The target was the carph-isopro domain-containing protein from Sphingomonas profundi.

Target sequence: MASGLPLFTRFGGIRPMAKTLGEASSNVQDWKRRRRIPTSKQPKVLEIGNRIGLNLTAEDVMFPFPEDRPADHARKPHPDFGDMEPAR

Starting nanobody, numbered sequentially along the chain: QVQLQESGGGLVQAGGSLRLSCAVSGSIFGIIAHGWYRQAPGKQREFVASILSGGNTIYRDSVKGRFTISRDNAKNTVYLQMNSLKPEDTAVYYCNAVRLLSSGSPDVDEYWGQGTQVTVSS

The predicted pose of the binder on its target:
Amino acid sequence: MASGLPLFTRFGGIRPMAKTLGEASSNVQDWKRRRRIPTSKQPKVLEIGNRIGLNLTAEDVMFPFPEDRPADHARKPHPDFGDMEPAR
Amino acid sequence: QVQLQESGGGLVQAGGSLRLSCAVSGSIFGIIAHGWYRQAPGKQREFVASILSGGNTIYRDSVKGRFTISRDNAKNTVYLQMNSLKPEDTAVYYCNAVRLLSSGSPDVDEYWGQGTQVTVSS
């Protein structure tokens, strides 16, 4: 169940992900620590991830840790934490 | 600049095995992944498996546990070991390679082989 894994795991970890994306490993490590991909980087992650077969959605890239996604039964305009839409 | 040639396809009974090979020639600079895709008559080409330059592998759910992608760097060859074959696996199998054009861009080049036929009889 690939879509149930963290995005970083789906890319094979920090260093393989950085290599695949042409990013510094420290950048990808920072993304994992913050549990988000910077908005400016999200198009690259989505495009390259799909060209290598990951079958990513925008939601997969927006929420690299699946447990951070809004619950399907509680589809609110704002997430519970911070109660604001993420600015990306 | 990258050329890919598949081999190893053929006719096999359900439950059987085949190993596909993809010989890689030309410059591999900037290649981030090799993959296998397949296309059955009247269907869209679909992803089967990929191997990233760092060695990690990705599989379509329906082949996971039955197929194994690997790479022999000394031979510049990518393999797809296909076990427990089913009639649904019947398709032309294509290998590909993905080249990252620059670190600041989502743009890639894709290179494709000509394909090899796999036919699984019930």

Every structure and every effect on binding described here was computed rather than measured.

The first mutant, Ile58Arg, made predicted binding go down sharply. In the binder's CDR2, Ile58 had rested against target Ile52 and Leu54, and with arginine no reliable binding pose emerged. A long, charged side chain probably suited this hydrophobic patch poorly. The starting design remained the incumbent, the best design so far.

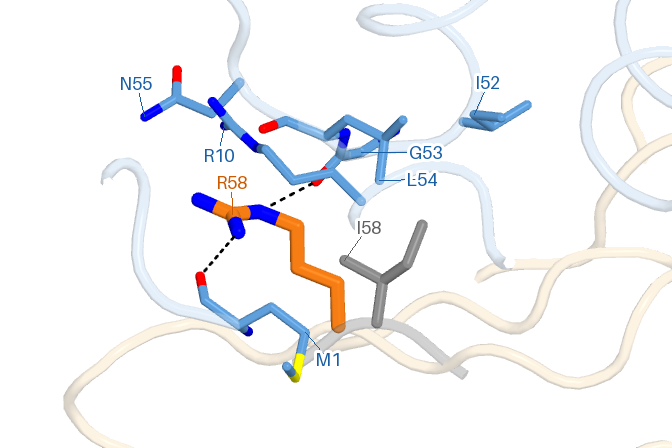
Ile58Arg beside target Ile52, Gly53 and Leu54, with the old side chain gray, the new one orange and target residues blue. These views use one predicted model apiece and draw its polar contacts as dashes; only those that persist from model to model count as bonds in the text.

With Asn56Thr/Pro106Ala, the predicted affinity rose. In CDR2, Asn56 had touched target Gly12, whereas threonine also touched Phe11 and hydrogen-bonded to its backbone. In CDR3, Ala106 kept proline's contacts with target Lys44 and Glu47. The new bond may have helped, but neither mutation was tested alone. Both entered the incumbent.

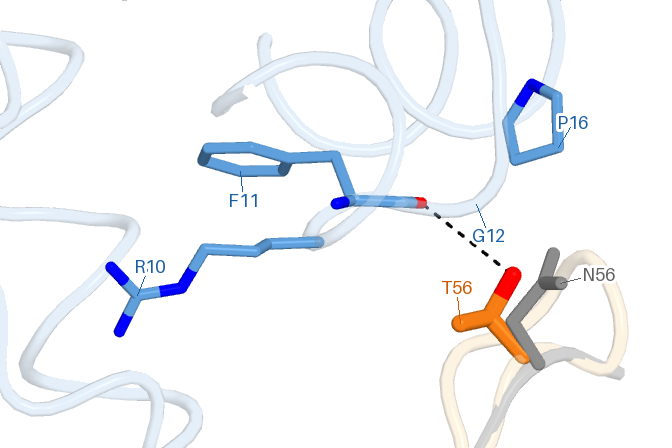
Asn56Thr near target Phe11 and Gly12.

Ser53Gln/Gly54Ala/Thr56Asn seemed to help modelled binding, and this CDR2 mutant became the incumbent. Gln53 lay against target Lys19 as serine had, while the methyl group of Ala54 reached target Pro16, where glycine had made no lasting contact. The restored Asn56 kept the bond to the Phe11 backbone, which therefore did not require threonine. The added nonpolar contact was a plausible contributor, though it was not isolated.

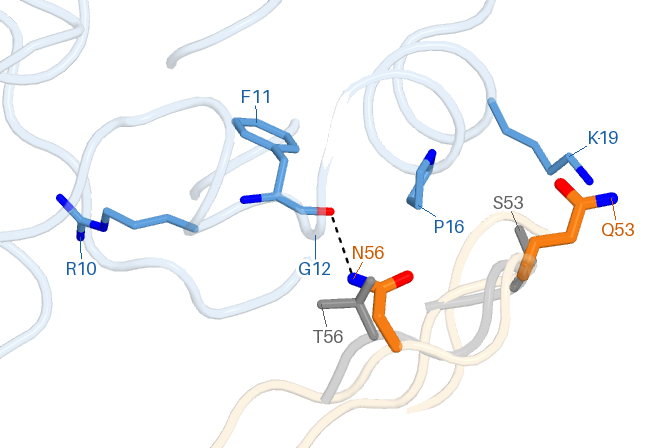
Thr56Asn and Ser53Gln with target Phe11, Gly12, Pro16 and Lys19.

With Gln53Ala, predicted binding stayed about level. Alanine touched target Lys19 just as glutamine had, suggesting that the longer side chain added little in this design. The incumbent kept Gln53.

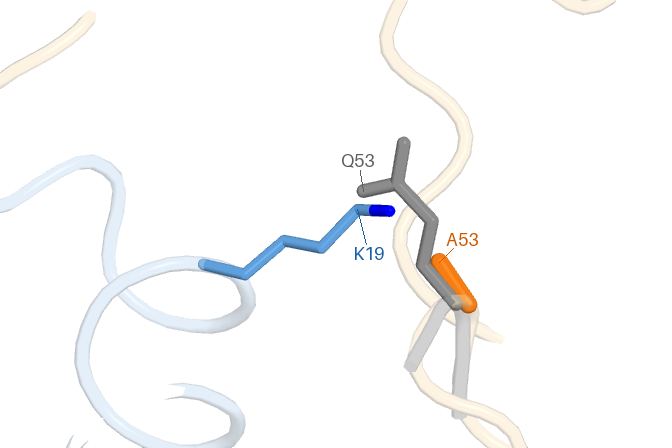
Gln53Ala next to target Lys19.

With Ile32Phe, the computed affinity rose. In CDR1, isoleucine had touched target Thr20, yet phenylalanine found no consistent partner. Elsewhere, binder Gln53 gained a hydrogen bond to Thr20, and binder Phe47 and Ser50 settled against target Ile52. Binder Ala33, Asn56 and Ser103 lost their contacts with target Ile52, Gly12 and Gly22, respectively. The benefit therefore looked indirect, perhaps arising from a shift in how the nanobody sat. Phe32 was carried forward.

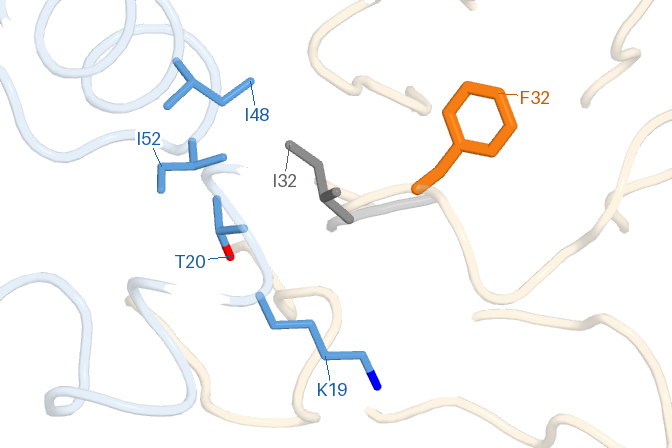
Ile32Phe with target Lys19, Thr20, Ile48 and Ile52.

Leu52Thr/Ser103Phe/Ala106Lys seemed to hurt predicted binding badly, and the incumbent stood. Binder Leu52 in CDR2 had met target Ile52. In CDR3, the Ser103 backbone had hydrogen-bonded to target Lys44, and Ala106 had lain against Pro43 and Lys44. The mutant could not be placed with confidence. Lost hydrophobic contact, added bulk or a positive charge beside Lys44 could each have been responsible.

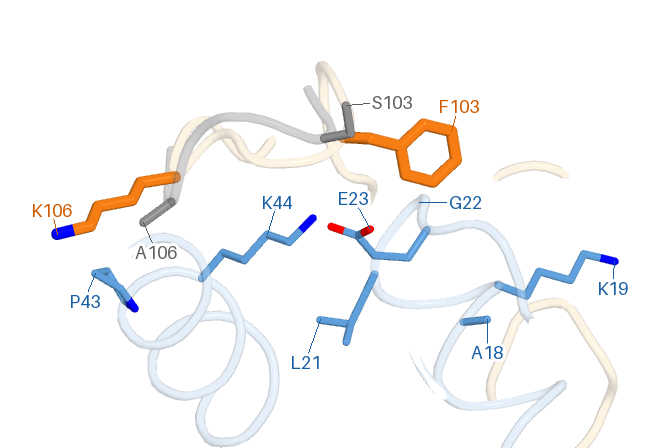
Ser103Phe and Ala106Lys, overlaid on the earlier pose, near target Gly22, Pro43 and Lys44.

With Ser50Phe/Ile58Ala/Val108Gly, modelled binding went down steeply, and the mutant, lacking a dependable pose, was dropped. Ser50 in CDR2 had touched target Ile52 and hydrogen-bonded to its backbone, Ile58 had covered Ile52 and Leu54, and Val108 in CDR3 had grazed Glu47, Ile48 and Arg51. The ring may have crowded a tight site while the two smaller residues removed support.

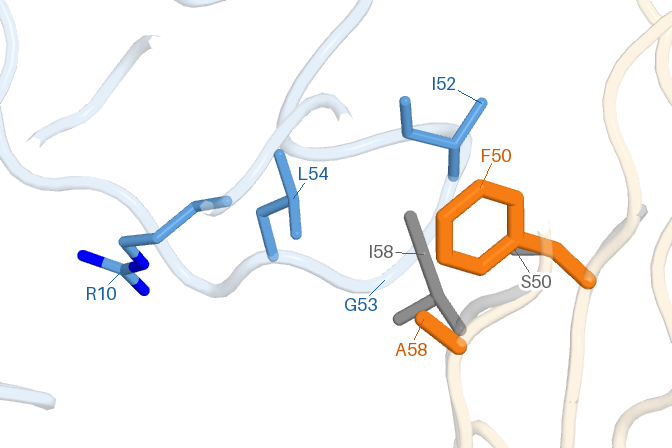
Ser50Phe and Ile58Ala, superimposed on the earlier pose, beside target Ile52, Gly53 and Leu54.

With Val98Met/Ser105Glu, both in CDR3, the predicted affinity fell far below the incumbent's. Val98 had contacted target Ile48 and Arg51, but methionine kept only Arg51. Position 105 skimmed target Lys44 before and after. Binder Ala106 and Val108 gained contacts with target Glu47 and Arg51, respectively, but Ser50 no longer nestled against Ile52 and Gln53 let go of Thr20. The longer methionine may have displaced CDR2 from a distance, though Glu105 could not be excluded. Neither was kept.

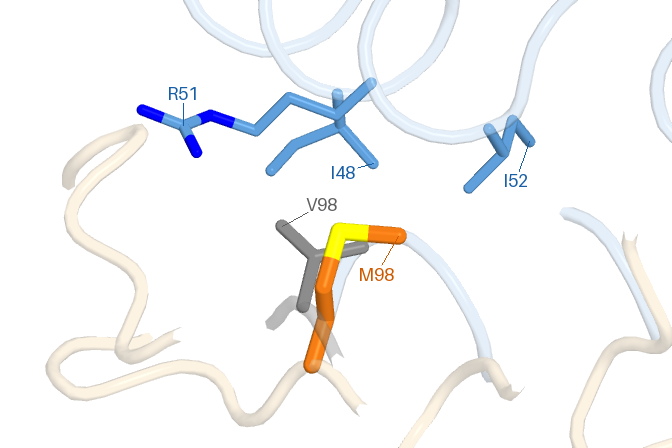
Val98Met among target Ile48, Arg51 and Ile52.

Ser50Gly seemed to do great harm to computed binding and was rejected. Serine had supplied close contact with target Ile52 and a hydrogen bond to its backbone, and glycine gave no trustworthy pose. This single mutation suggested that the small hydroxyl side chain mattered, although glycine's flexibility may have contributed.

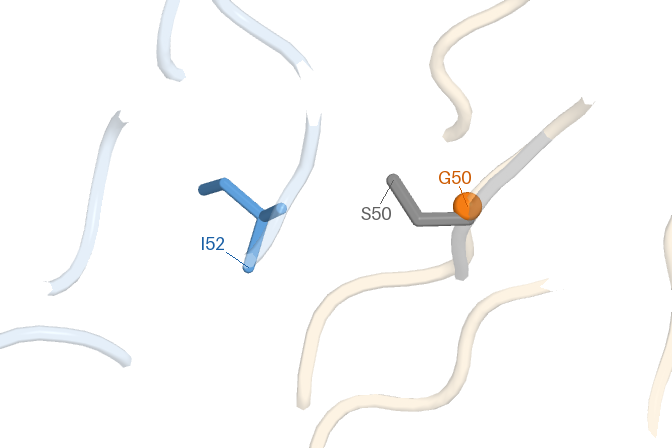
Ser50Gly, laid over the earlier pose, beside target Ile52.

With Leu100Phe/Ser103His, predicted binding went down a long way. Leu100 in CDR3 had sat among target Leu21, Lys44 and Ile48, whereas phenylalanine met Ile48, Arg51 and Ile52. His103 only brushed Lys44, without serine's backbone hydrogen bond. Binder Ser50 again lost its close fit against Ile52, and Gln53 its hold on Thr20. The larger rings apparently rearranged the interface, and the incumbent was retained.

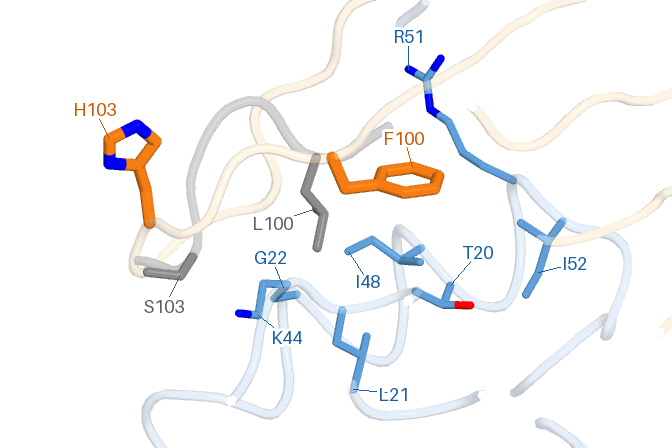
Leu100Phe and Ser103His with target Leu21, Lys44, Ile48, Arg51 and Ile52.

With Gln53Ser/Glu110Arg, the modelled affinity fell sharply, and no convincing pose remained. Gln53 had engaged target Lys19 and Thr20, and Glu110 in CDR3 had formed a salt bridge with target Arg51. Turning that attraction into repulsion was a likely cause, but serine may also have been too short to reach Thr20. Both mutations were discarded.

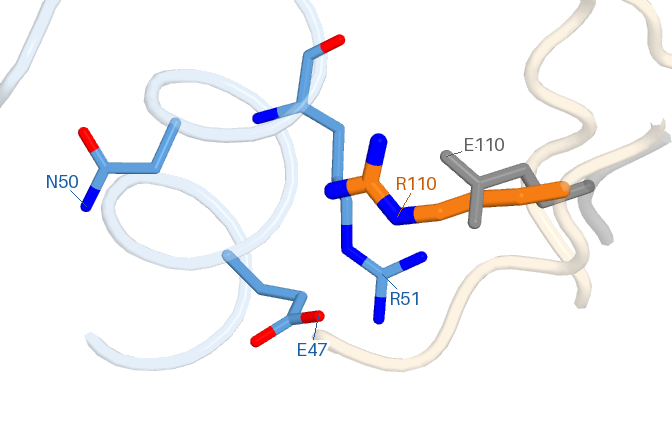
Glu110Arg, overlaid on the earlier pose, near target Glu47, Asn50 and Arg51.

Asn56Leu/Leu100Thr seemed to hurt predicted binding severely and was set aside, its pose uncertain. Asn56 had bonded to the target's Phe11 backbone and touched Pro16, and a leucine side chain could form no such bond. Threonine, shorter and more polar than Leu100, probably filled the space by target Leu21, Lys44 and Ile48 less well.

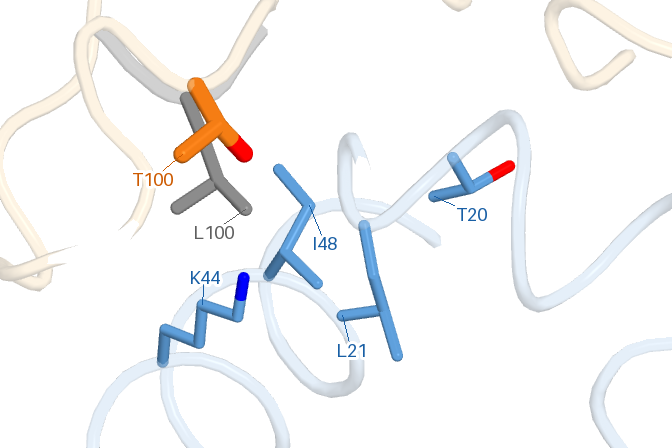
Leu100Thr, superimposed on the earlier pose, among target Leu21, Lys44 and Ile48.

With Ile58Phe/Val108Lys, computed binding dropped steeply, leaving the incumbent in place. No reliable pose was found. A rigid ring may have fitted target Ile52 and Leu54 worse than isoleucine did, while lysine put a positive charge where valine had lightly touched Glu47, Ile48 and Arg51. The two effects could not be separated.

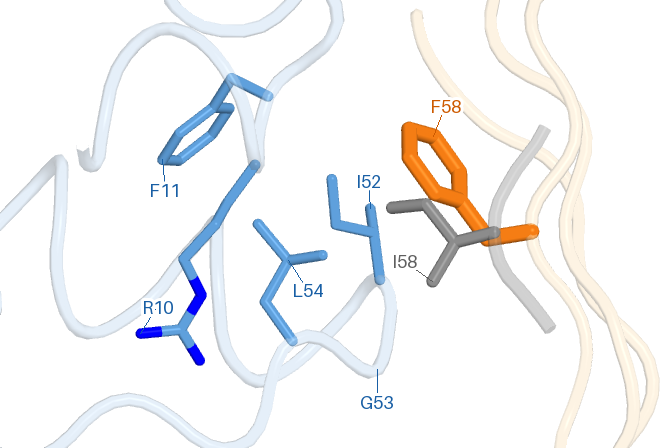
Ile58Phe near target Phe11, Ile52 and Leu54.

With Asn56Tyr/Leu100Ala/Glu110Trp, the expected affinity fell greatly, and the mutant, which had no settled pose, was not kept. It replaced the amide that bonded to target Phe11, shortened the leucine lying against Leu21 and Ile48, and removed the charge paired with Arg51. Any of these losses might have sufficed.

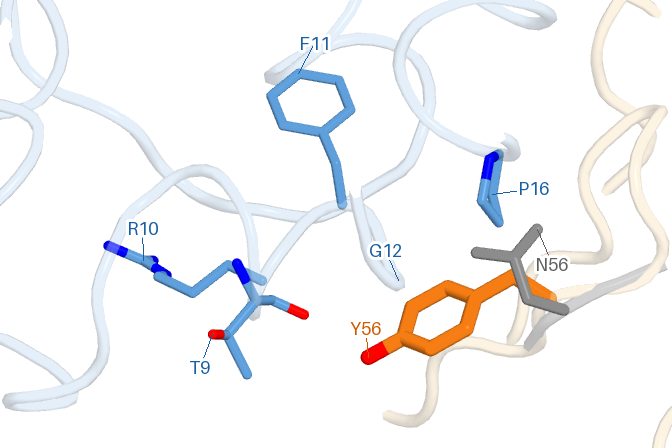
Asn56Tyr, laid over the earlier pose, beside target Phe11, Gly12 and Pro16.

Val108Trp seemed very damaging to predicted binding, so valine stayed. It had made only glancing contact with target Glu47, Ile48 and Arg51, yet tryptophan left no credible pose. Light contact evidently did not imply spare room, and the indole may have crowded the target helix or distorted CDR3.

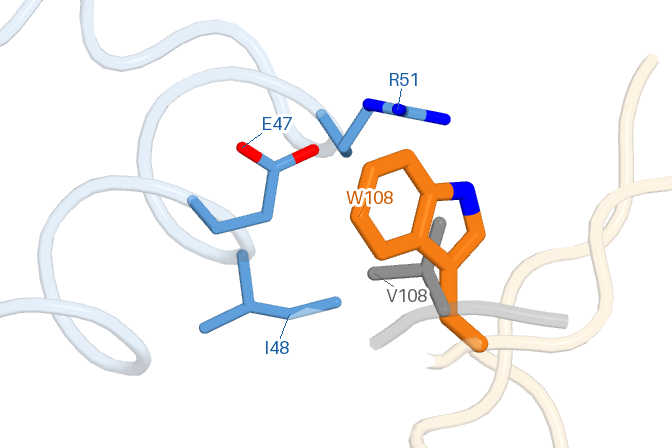
Val108Trp, overlaid on the earlier pose, with target Glu47, Ile48 and Arg51.

With Leu52Phe, modelled binding went down sharply. Binder Leu52 had leaned on target Ile52, and the mutant could not be positioned reliably. Since both side chains were hydrophobic, size or shape was the likelier problem. The incumbent kept leucine.

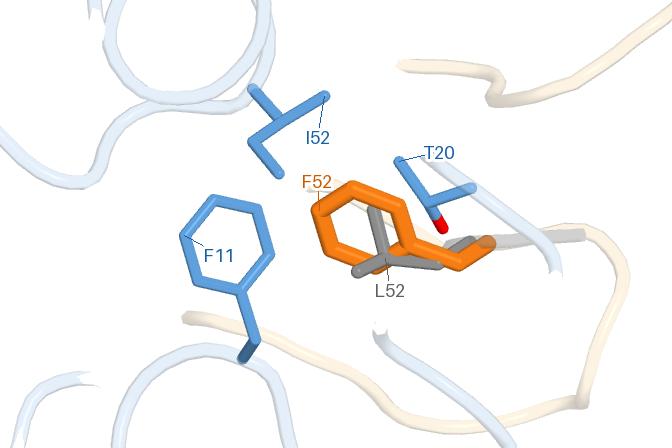
Leu52Phe, superimposed on the earlier pose, near target Phe11, Thr20 and Ile52.

With Asn56Leu alone, the predicted affinity fell a long way. Leucine touched target Phe11 and Gly12 but gave up asparagine's bond to the Phe11 backbone and its contact with Pro16. Binder Gln53 also sat less closely against target Thr20. Nonpolar contact apparently could not replace the hydrogen bond, and Asn56 stayed.

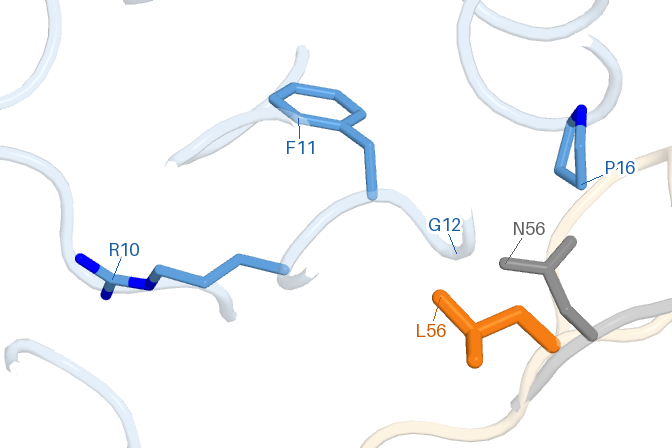
Asn56Leu beside target Phe11, Gly12 and Pro16.

Asn56Leu/Ser105Thr seemed to hurt computed binding greatly, and the incumbent held. Leucine again touched target Phe11 and Gly12 without the hydrogen bond, while Thr105, like serine, only skimmed target Lys44. Binder Val108 gained contact with target Glu47, but this brought no rescue.

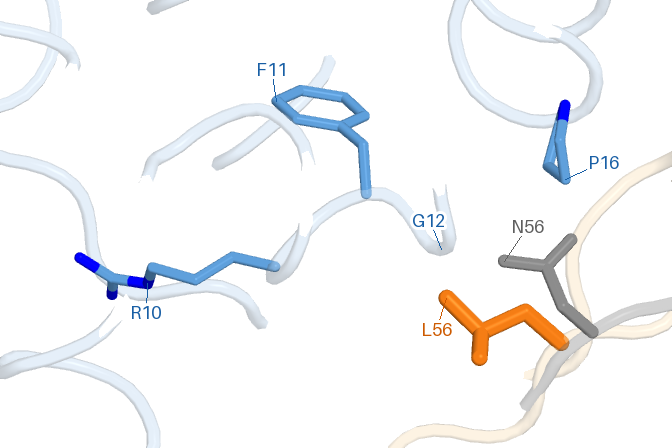
Asn56Leu in the double mutant, with target Arg10, Phe11, Gly12 and Pro16.

The best design overall was thus the fifth mutant, which differed from the start by Ile32Phe/Ser53Gln/Gly54Ala/Pro106Ala. It was predicted to bind far better than the starting nanobody, through a confidently modelled interface.

Final sequence: QVQLQESGGGLVQAGGSLRLSCAVSGSIFGIFAHGWYRQAPGKQREFVASILQAGNTIYRDSVKGRFTISRDNAKNTVYLQMNSLKPEDTAVYYCNAVRLLSSGSADVDEYWGQGTQVTVSS

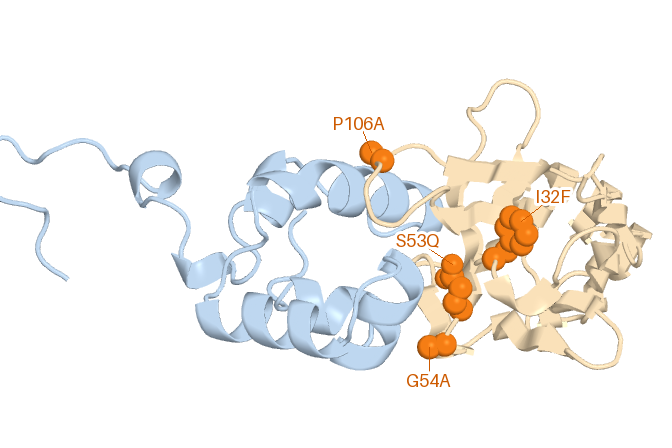
The final complex, with the target pale blue, the binder pale orange and the side chains changed from the start as orange spheres.

Taken together, the predictions favored a binder that surrounded target Ile52 with framework Phe47, a small hydrogen-bonding Ser50, and aliphatic Leu52 and Ile58. Along the same target helix, they favored moderately sized hydrophobic side chains at binder positions 98 and 100 against Ile48, and an acidic residue at 110 opposite Arg51. Framework Tyr37 bonded to the Arg51 backbone, while the Ser103 backbone and a small Ala106 met target Lys44. Elsewhere, the preferred design had a hydrogen-bonding side chain at 56 for the target's Phe11 backbone, Ala54 against Pro16 and Gln53 reaching Thr20, with Phe32 apparently helping indirectly.

The clearest things to avoid, each predicted to weaken binding on its own, were glycine at binder position 50, phenylalanine at 52, leucine at 56, arginine at 58 and tryptophan at 108. Combined mutants also argued, less directly, against resizing Val98 or Leu100 and against removing the negative charge at 110.